The starting design is a nanobody modelled against F(420)H(2) dehydrogenase subunit O from Methanosarcina mazei. Numbering runs sequentially along each chain, not by an antibody scheme.

Target: MTDCDLCGKGIPTVIPVRTYPPLLRFAYPEGVWKGLCETCLDSAQKTYLEVNRNHTSCRRGKCSLCGSKTGVFSVELQIPDFSKGIVRKDVDVCYRCLKLVDEAYIRYKREQIEQDHEQGRIHGHEHVHPH

Starting nanobody: EVQLVESGGGVVQPGGSLRLSCAASGFTVSTSNMYWYRQAAGIERELIASIFAGGFIVYVKSVKGRFTISRDNSENTMYLQMNSLRAEDTGLYYCAKAKRNLSFVMYSPGSLSLYWGQGTLVTVSS

This is the structural model for those sequences.
């Protein structure tokens, strides 16, 4: 297993999210990858939707994904813990990284449904996915 | 047709190094999600390293810092450089190619649809 780049926990599924650290833009113009667990991906994606829906104001901070010192939003992570069940932790994520998380979330969920359907785990007739 | 041929396995002492090769045909290495798995006797195959078509690389904790995955597009070959080898690294090493380039990797057995190589044996013994 590898560690999630937001919560630090060992994870069985890694969803890559491309980030654009400003200090590395010339060395890595295509961006730098981060790997997220499903729970942190979900938490950040929900924050993105809430920010857009509520027009939430950002504050100055350091993004936990790209390291930019910029406008950030607080993402509440829900981290499994053997003794406590769920530990809640807030991390700061900038708007650009939240948008990149949303794009990765949509792609991951679509692909996960398609893979489960091909393996017979989900019987679905509601939608036809384009090829 | 898709073919994957591993080579470079052998016997090495603890702390030694080996470089495994995965020669590919029937597809382009640089545009495919590809993986290294290993299998110790009596155990399920374990994903140890991944390289995505876009260049994202993931290692499991037990090999991170010791193993390096890479590819050479001119040779259409993926590599695994294994340094600081330990007895627990002993096993049959497989390269694999995703049938579909998914945007994620799962470490659970049977979670991905893959083409497999035949494997190359690595033995680390004192």
């Amino acid at each position: 297993m590898t560690d999630c780049d937001l919560c630090g926990k060992g994870i069985p599924t890694v969803i890559p999210v491309r980030t654009y650290p400003p200090l590395l833009r010339f060395a890595y113009p295509e961006g730098v990858w981060k790997g997220l667990c499903e729970t942190c991906l979900d938490s950040a994606q929900k924050t993105y939707l809430e920010v857009n829906r509520n027009h939430t104001s950002c504050r100055r901070g350091k993004c936990s994904l790209c390291g930019s010192k910029t406008g950030v939003f607080s993402v509440e992570l829900q981290i499994p813990d053997f003794s406590k069940g769920i530990v809640r932790k807030d991390v700061d994520v900038c708007y650009r990284c939240l948008k990149l998380v949303d794009e990765a979330y949509i792609r991951y969920k679509r692909e996960q449904i398609e893979q489960d359907h091909e393996q017979g785990r989900i019987h679905g007739h509601e939608h036809v996915h384009p090829h | 047709e898709v073919q994957l041929v591993e080579s470079g396995g052998g016997v090495v002492q603890p702390g030694g190094s080996l470089r495994l090769s995965c020669a590919a045909s029937g597809f382009t290495v640089s545009t495919s999600n590809m993986y290294w798995y290993r299998q110790a006797a009596g155990i399920e195959r374990e994903l140890i390293a991944s390289i995505f078509a876009g260049g994202f690389i993931v290692y499991v904790k037990s090999v991170k810092g010791r193993f390096t995955i890479s590819r050479d597009n001119s040779e259409n070959t993926m590599y695994l450089q294994m340094n600081s080898l330990r007895a627990e690294d002993t096993g049959l090493y497989y390269c694999a190619k995703a049938k579909r380039n998914l945007s994620f990797v799962m470490y659970s057995p049977g979670s991905l649809s893959l083409y497999w190589g035949q494997g190359t044996l690595v033995t680390v013994s004192s």

In CDR2, Phe52 and Phe56 rest against target Pro16, with Phe56 also reaching target Val14, Trp33 and Lys34. Binder Val58, Val60 and Lys61 meet the target's N-terminus. In CDR3, Ser103 hydrogen-bonds to Glu111 on a target helix, Phe104 lies against target Ile15 and Tyr108, and Val105 and Tyr107 pair their backbones with target Val14 and Pro12.

All structures and outcomes here are computed, with a predicted interface score standing in for an assay. Each design makes replacements in the parent, the best nanobody so far.

## Design 1: positions 54 and 113

Problem: What follows from Gly54 to Glu together with Ser113 to Lys?

Solution: The pair is predicted to strengthen binding and becomes the parent. Glu54 rests against target Trp33, which glycine only grazes, while Lys113 brushes target Glu118 and Gln119, where serine has no lasting contact. Better coverage of the indole and favorable charge are both plausible, but their contributions cannot be separated.

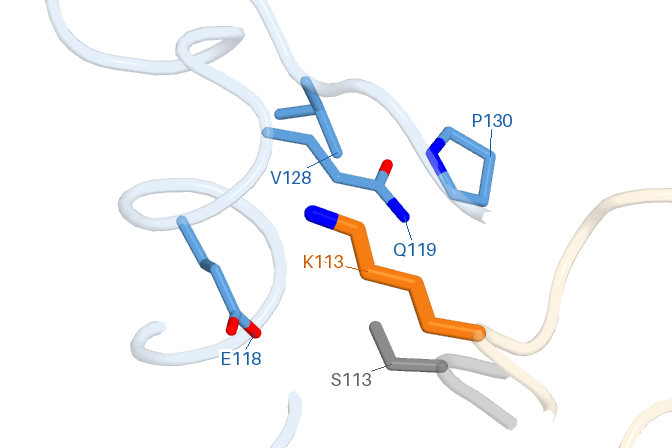
Ser113 to Lys near target Glu118 and Gln119, with the old side chain gray, the new one orange and target residues blue. Only one of the repeated predictions is pictured each time, with dashes for its possible hydrogen bonds; the text goes by what most predictions agree on, which may be fewer bonds.

## Design 2: position 54

Problem: Does removing a charge, Glu54 to Gln, matter?

Solution: The prediction is about level, so Glu54 stays. Glutamine still lies against target Trp33 and adds a backbone-mediated hydrogen bond to it, while binder Met106 loses target Thr13. The negative charge appears dispensable here.

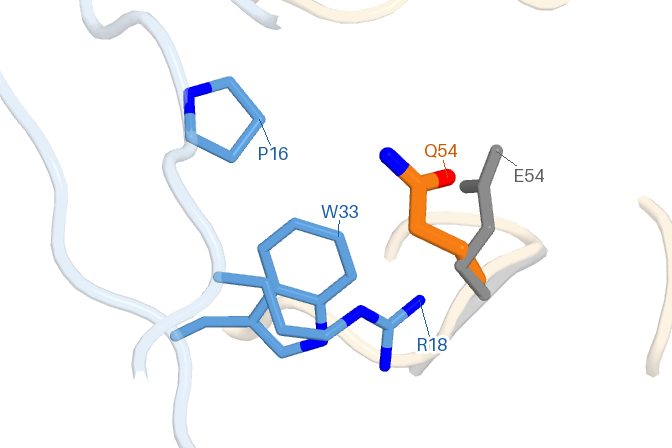
Glu54 to Gln beside target Pro16, Arg18 and Trp33.

## Design 3: position 105

Problem: How does Val105 to Ser fare?

Solution: It scores much like the parent, which keeps valine. Serine gives up packing against target Val14 but preserves the hydrogen bond between their backbones. That bond may matter more than the side chain, though new polar contacts with target Arg107 and Glu118 could be compensating.

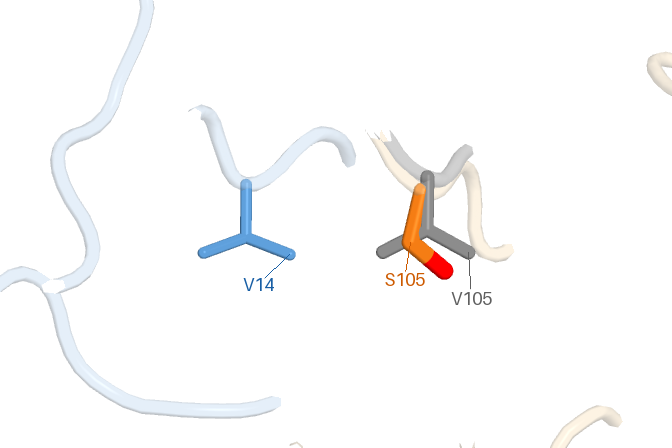
Val105 to Ser beside target Val14.

## Design 4: position 106

Problem: What should we expect from Met106 to Ser?

Solution: This replacement comes out ahead in the prediction and is carried forward. Methionine leans on target Thr13, whereas serine hydrogen-bonds to the backbone of target Pro12. A short hydroxyl side chain may fit better where the two chains run close together.

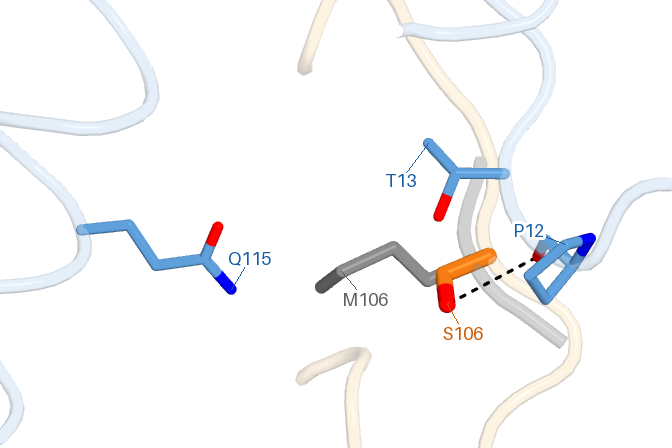
Met106 to Ser with target Pro12, Thr13 and Gln115.

## Design 5: position 102

Problem: What does trimming Leu102 to Ala do?

Solution: The score hardly moves, and leucine remains. Its packing against target Glu111 gives way to light contact with target Glu111 and Gln115. Elsewhere, binder Ser106 loses its hydrogen bond while Glu54 gains a salt bridge to target Arg107, so losses and gains may cancel.

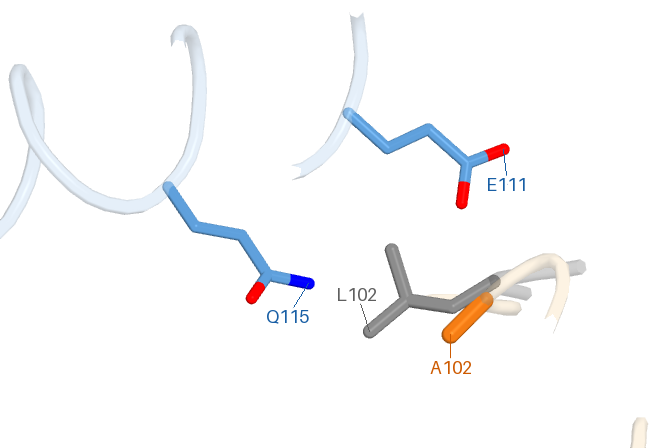
Leu102 to Ala beside target Glu111 and Gln115.

## Design 6: positions 58 and 100

Problem: How do Val58 to His and Arg100 to Thr perform together?

Solution: They roughly tie with the parent and are not adopted. Histidine touches target Thr2 and Val14, as valine does, while threonine gives up arginine's salt bridges to target Glu114 and Glu118. Either those bridges contribute little or something offsets their loss.

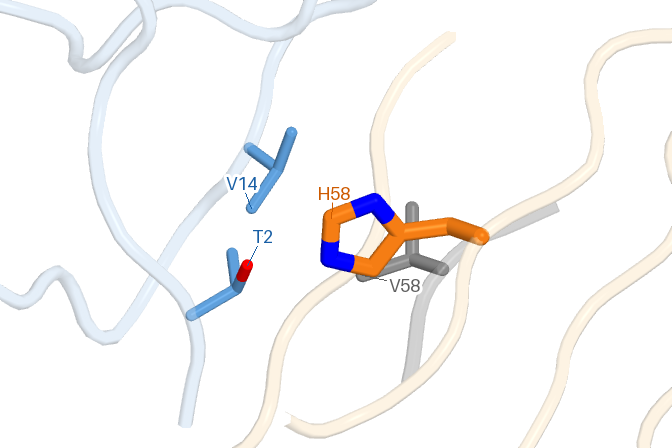
Val58 to His beside target Thr2 and Val14.

## Design 7: position 100

Problem: And what of Arg100 to Thr alone?

Solution: It is slightly superior by the score and becomes the parent. The salt bridges to target Glu114 and Glu118 disappear, and threonine finds no lasting partner, so the contacts do not explain the gain. Exposed salt bridges often yield little because water competes for the charges, which may be why their loss is tolerated.

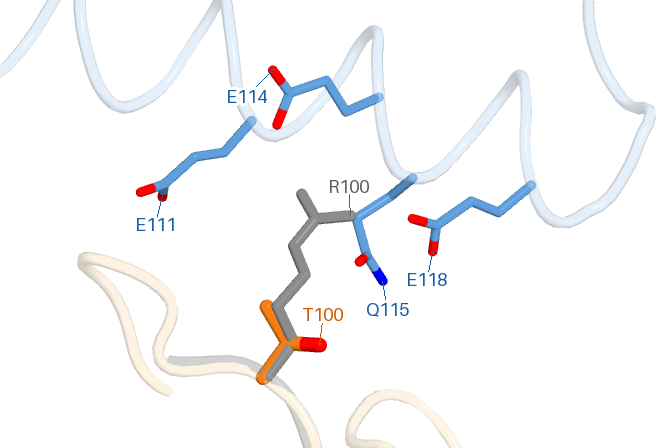
Arg100 to Thr with target Glu111, Glu114, Gln115 and Glu118.

## Design 8: positions 103 and 106

Problem: What happens with Ser103 to Leu plus Ser106 to Met?

Solution: The pair is predicted to destabilize the complex severely and is dropped. In the parent, Ser103 hydrogen-bonds to target Glu111, and Ser106 to target Pro12 and Thr13. The variant cannot be placed reliably. Trading both hydroxyls for nonpolar bulk is a likely cause, though neither replacement can be blamed alone.

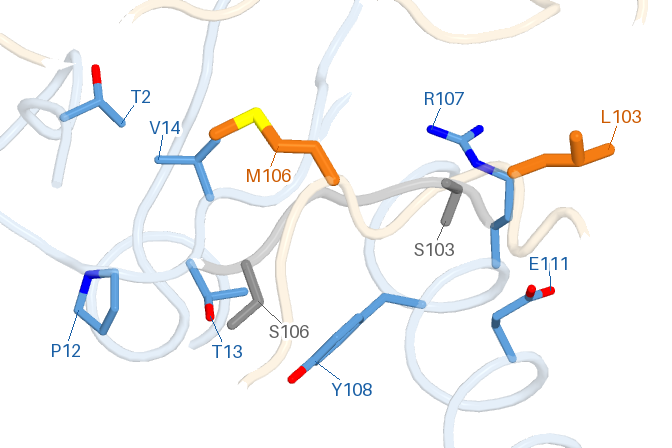
Ser103 to Leu and Ser106 to Met with target Pro12, Thr13, Arg107 and Glu111.

## Design 9: positions 58 and 102

Problem: Where do Val58 to Ala and Leu102 to Ile leave us?

Solution: The prediction is essentially unchanged, and the parent stands. Alanine loses valine's contact with target Thr2, and isoleucine only skims the helix where leucine rests on target Glu111. Both positions seem tolerant, although new framework contacts with target His131 could mask a cost.

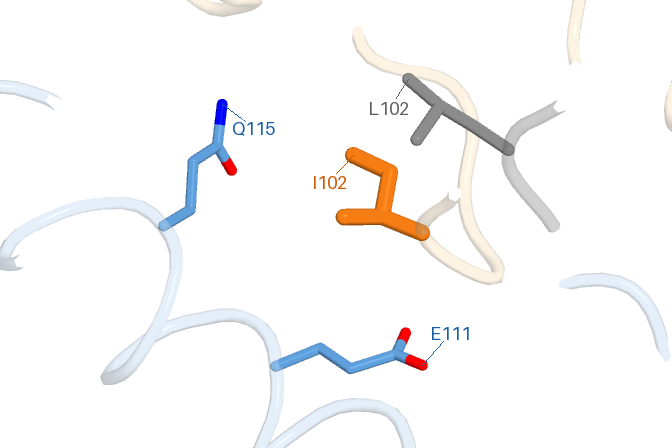
Leu102 to Ile beside target Glu111 and Gln115.

## Design 10: positions 52 and 58

Problem: What comes of Phe52 to Val with Val58 to Asn?

Solution: This design comes out far ahead in the prediction and is the new parent. Val52 gives up the ring's contact with target Pro16, while Asn58 stays against target Thr2 and adds a hydrogen bond to it. Binder Glu54 also gains a salt bridge to target Arg107. The amide may suit its polar neighbor, and less bulk may let CDR2 settle, but neither replacement is tested alone.

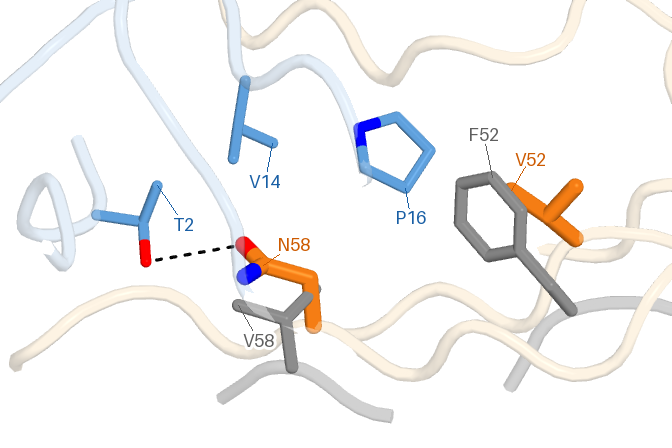
Phe52 to Val and Val58 to Asn with target Thr2, Val14 and Pro16.

## Design 11: position 113

Problem: How does the complex respond to Lys113 to Trp?

Solution: The replacement is expected to hurt badly, so lysine stays. Lys113 has no persistent target contact in the parent, yet tryptophan leaves the binder's placement uncertain. The contacts offer no explanation; perhaps the large ring disturbs the shape of CDR3.

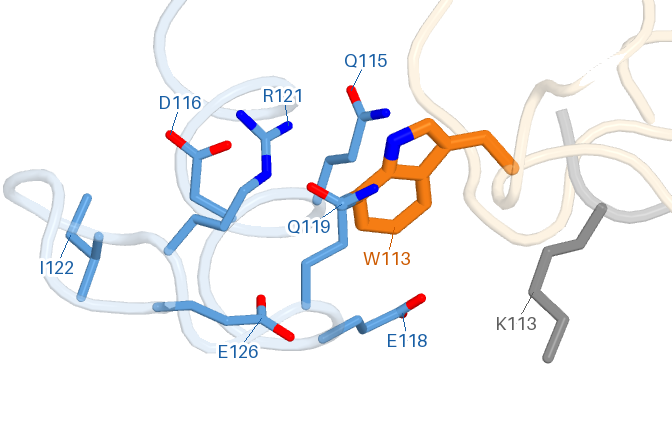
Lys113 to Trp near target Gln115, Glu118, Gln119 and Ile122.

## Design 12: positions 102 and 106

Problem: What about Leu102 to Gly combined with Ser106 to Met?

Solution: The combination is far inferior by the score and is set aside. In the parent, Leu102 lies against target Glu111 and Gln115, and Ser106 grazes target Pro12 and Thr13; the variant has no dependable arrangement. Earlier designs accommodate Met106, so added flexibility from glycine may contribute, alone or together with methionine.

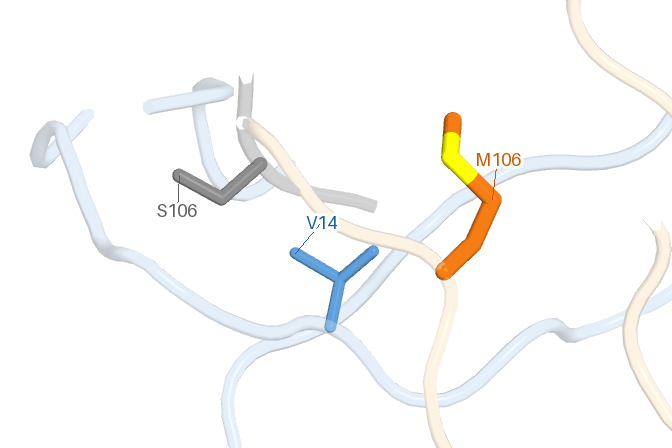
Ser106 to Met near target Val14, with the old binder overlaid on the new pose.

## Design 13: position 107

Problem: What is the effect of Tyr107 to Val?

Solution: It is predicted to weaken binding greatly, and tyrosine is retained. Valine keeps the backbone hydrogen bond and packing with target Pro12 but no longer reaches target Thr2. The ring's broad surface apparently supplies something that backbone pairing cannot.

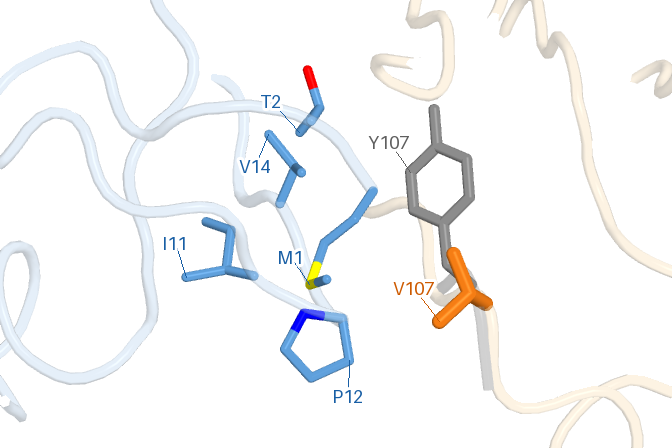
Tyr107 to Val with target Met1, Thr2 and Pro12.

## Design 14: position 104

Problem: How does Phe104 to Ser compare with the parent?

Solution: It falls far behind in the prediction and is discarded. Phenylalanine nestles against target Ile15 and Tyr108, bridging a strand and a helix, whereas serine yields no trustworthy placement. A small polar group probably cannot cover this hydrophobic patch.

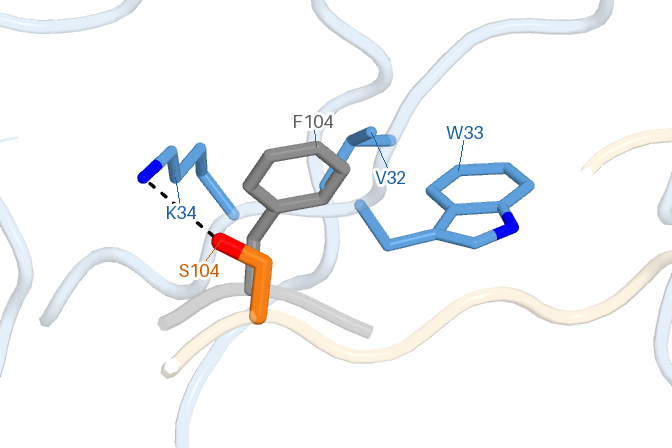
Phe104 to Ser near target Val32, Trp33 and Lys34, with the old binder overlaid on the new pose.

## Design 15: positions 56 and 59

Problem: What results from Phe56 to Trp alongside Tyr59 to Asn?

Solution: Together they are predicted to destabilize the complex sharply, and neither is kept. In the parent, Phe56 fits against target Val14, Pro16, Trp33 and Gly35, and Tyr59 makes a backbone-mediated hydrogen bond with target Thr2. The variant's position is unresolved. Tryptophan may be too large, or asparagine may support the binder's strand less well.

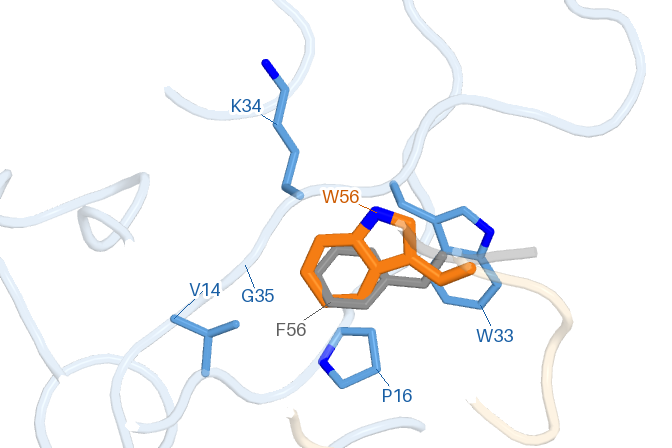
Phe56 to Trp among target Val14, Pro16, Trp33, Lys34 and Gly35.

## Design 16: position 106

Problem: What does Ser106 to Gly change?

Solution: It is expected to hurt greatly, so serine stays. Ser106 makes only light contact with target Pro12 and Thr13 in this parent, yet with glycine no reliable complex emerges. Since serine also outranks methionine, the position may need a small residue that still restrains the backbone.

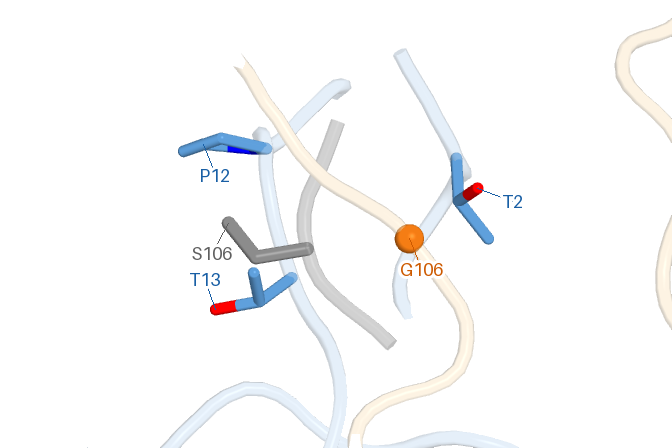
Ser106 to Gly near target Thr2, Pro12 and Thr13, with the old binder overlaid on the new pose.

## What the predictions favor

Design 10 is the best overall, far ahead of the start in the prediction. It carries Phe52 to Val, Gly54 to Glu, Val58 to Asn, Arg100 to Thr, Met106 to Ser and Ser113 to Lys.

Final nanobody: EVQLVESGGGVVQPGGSLRLSCAASGFTVSTSNMYWYRQAAGIERELIASIVAEGFINYVKSVKGRFTISRDNSENTMYLQMNSLRAEDTGLYYCAKAKTNLSFVSYSPGSLKLYWGQGTLVTVSS

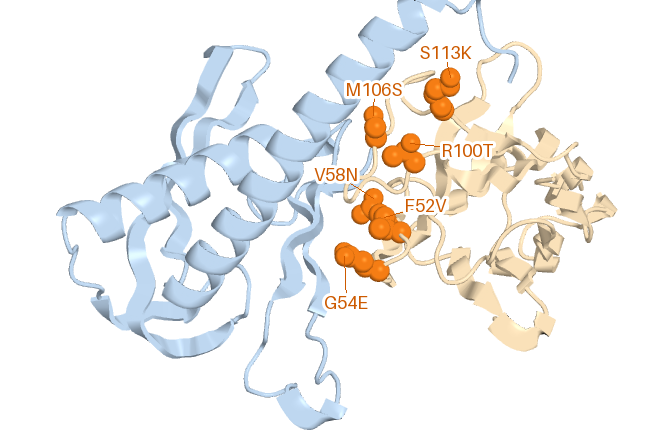
The final complex, with the target pale blue, the binder pale orange and side chains that differ from the start as orange spheres.

The predictions favor a CDR3 that pairs its backbone with target Pro12 and Val14 and supplies aromatic rings: Phe104 against target Ile15 and Tyr108, and Tyr107 against target Thr2 and Pro12. They favor serine at binder position 106 and, less certainly, at 103 facing target Glu111. In CDR2, where the evidence is mostly from paired replacements, they prefer Phe56 over target Pro16, Glu or Gln at 54 beside target Trp33, and small Val52 with polar Asn58.

On the binder, position 105 tolerates serine, 102 tolerates alanine or isoleucine, and 100 needs no positive charge. The changes to avoid are shrinking the aromatics at 104 or 107, glycine or methionine at 106, and tryptophan at 113. Gly102, Leu103, Trp56 and Asn59 remain suspect, each appearing only in a pair that the predictions strongly disfavor.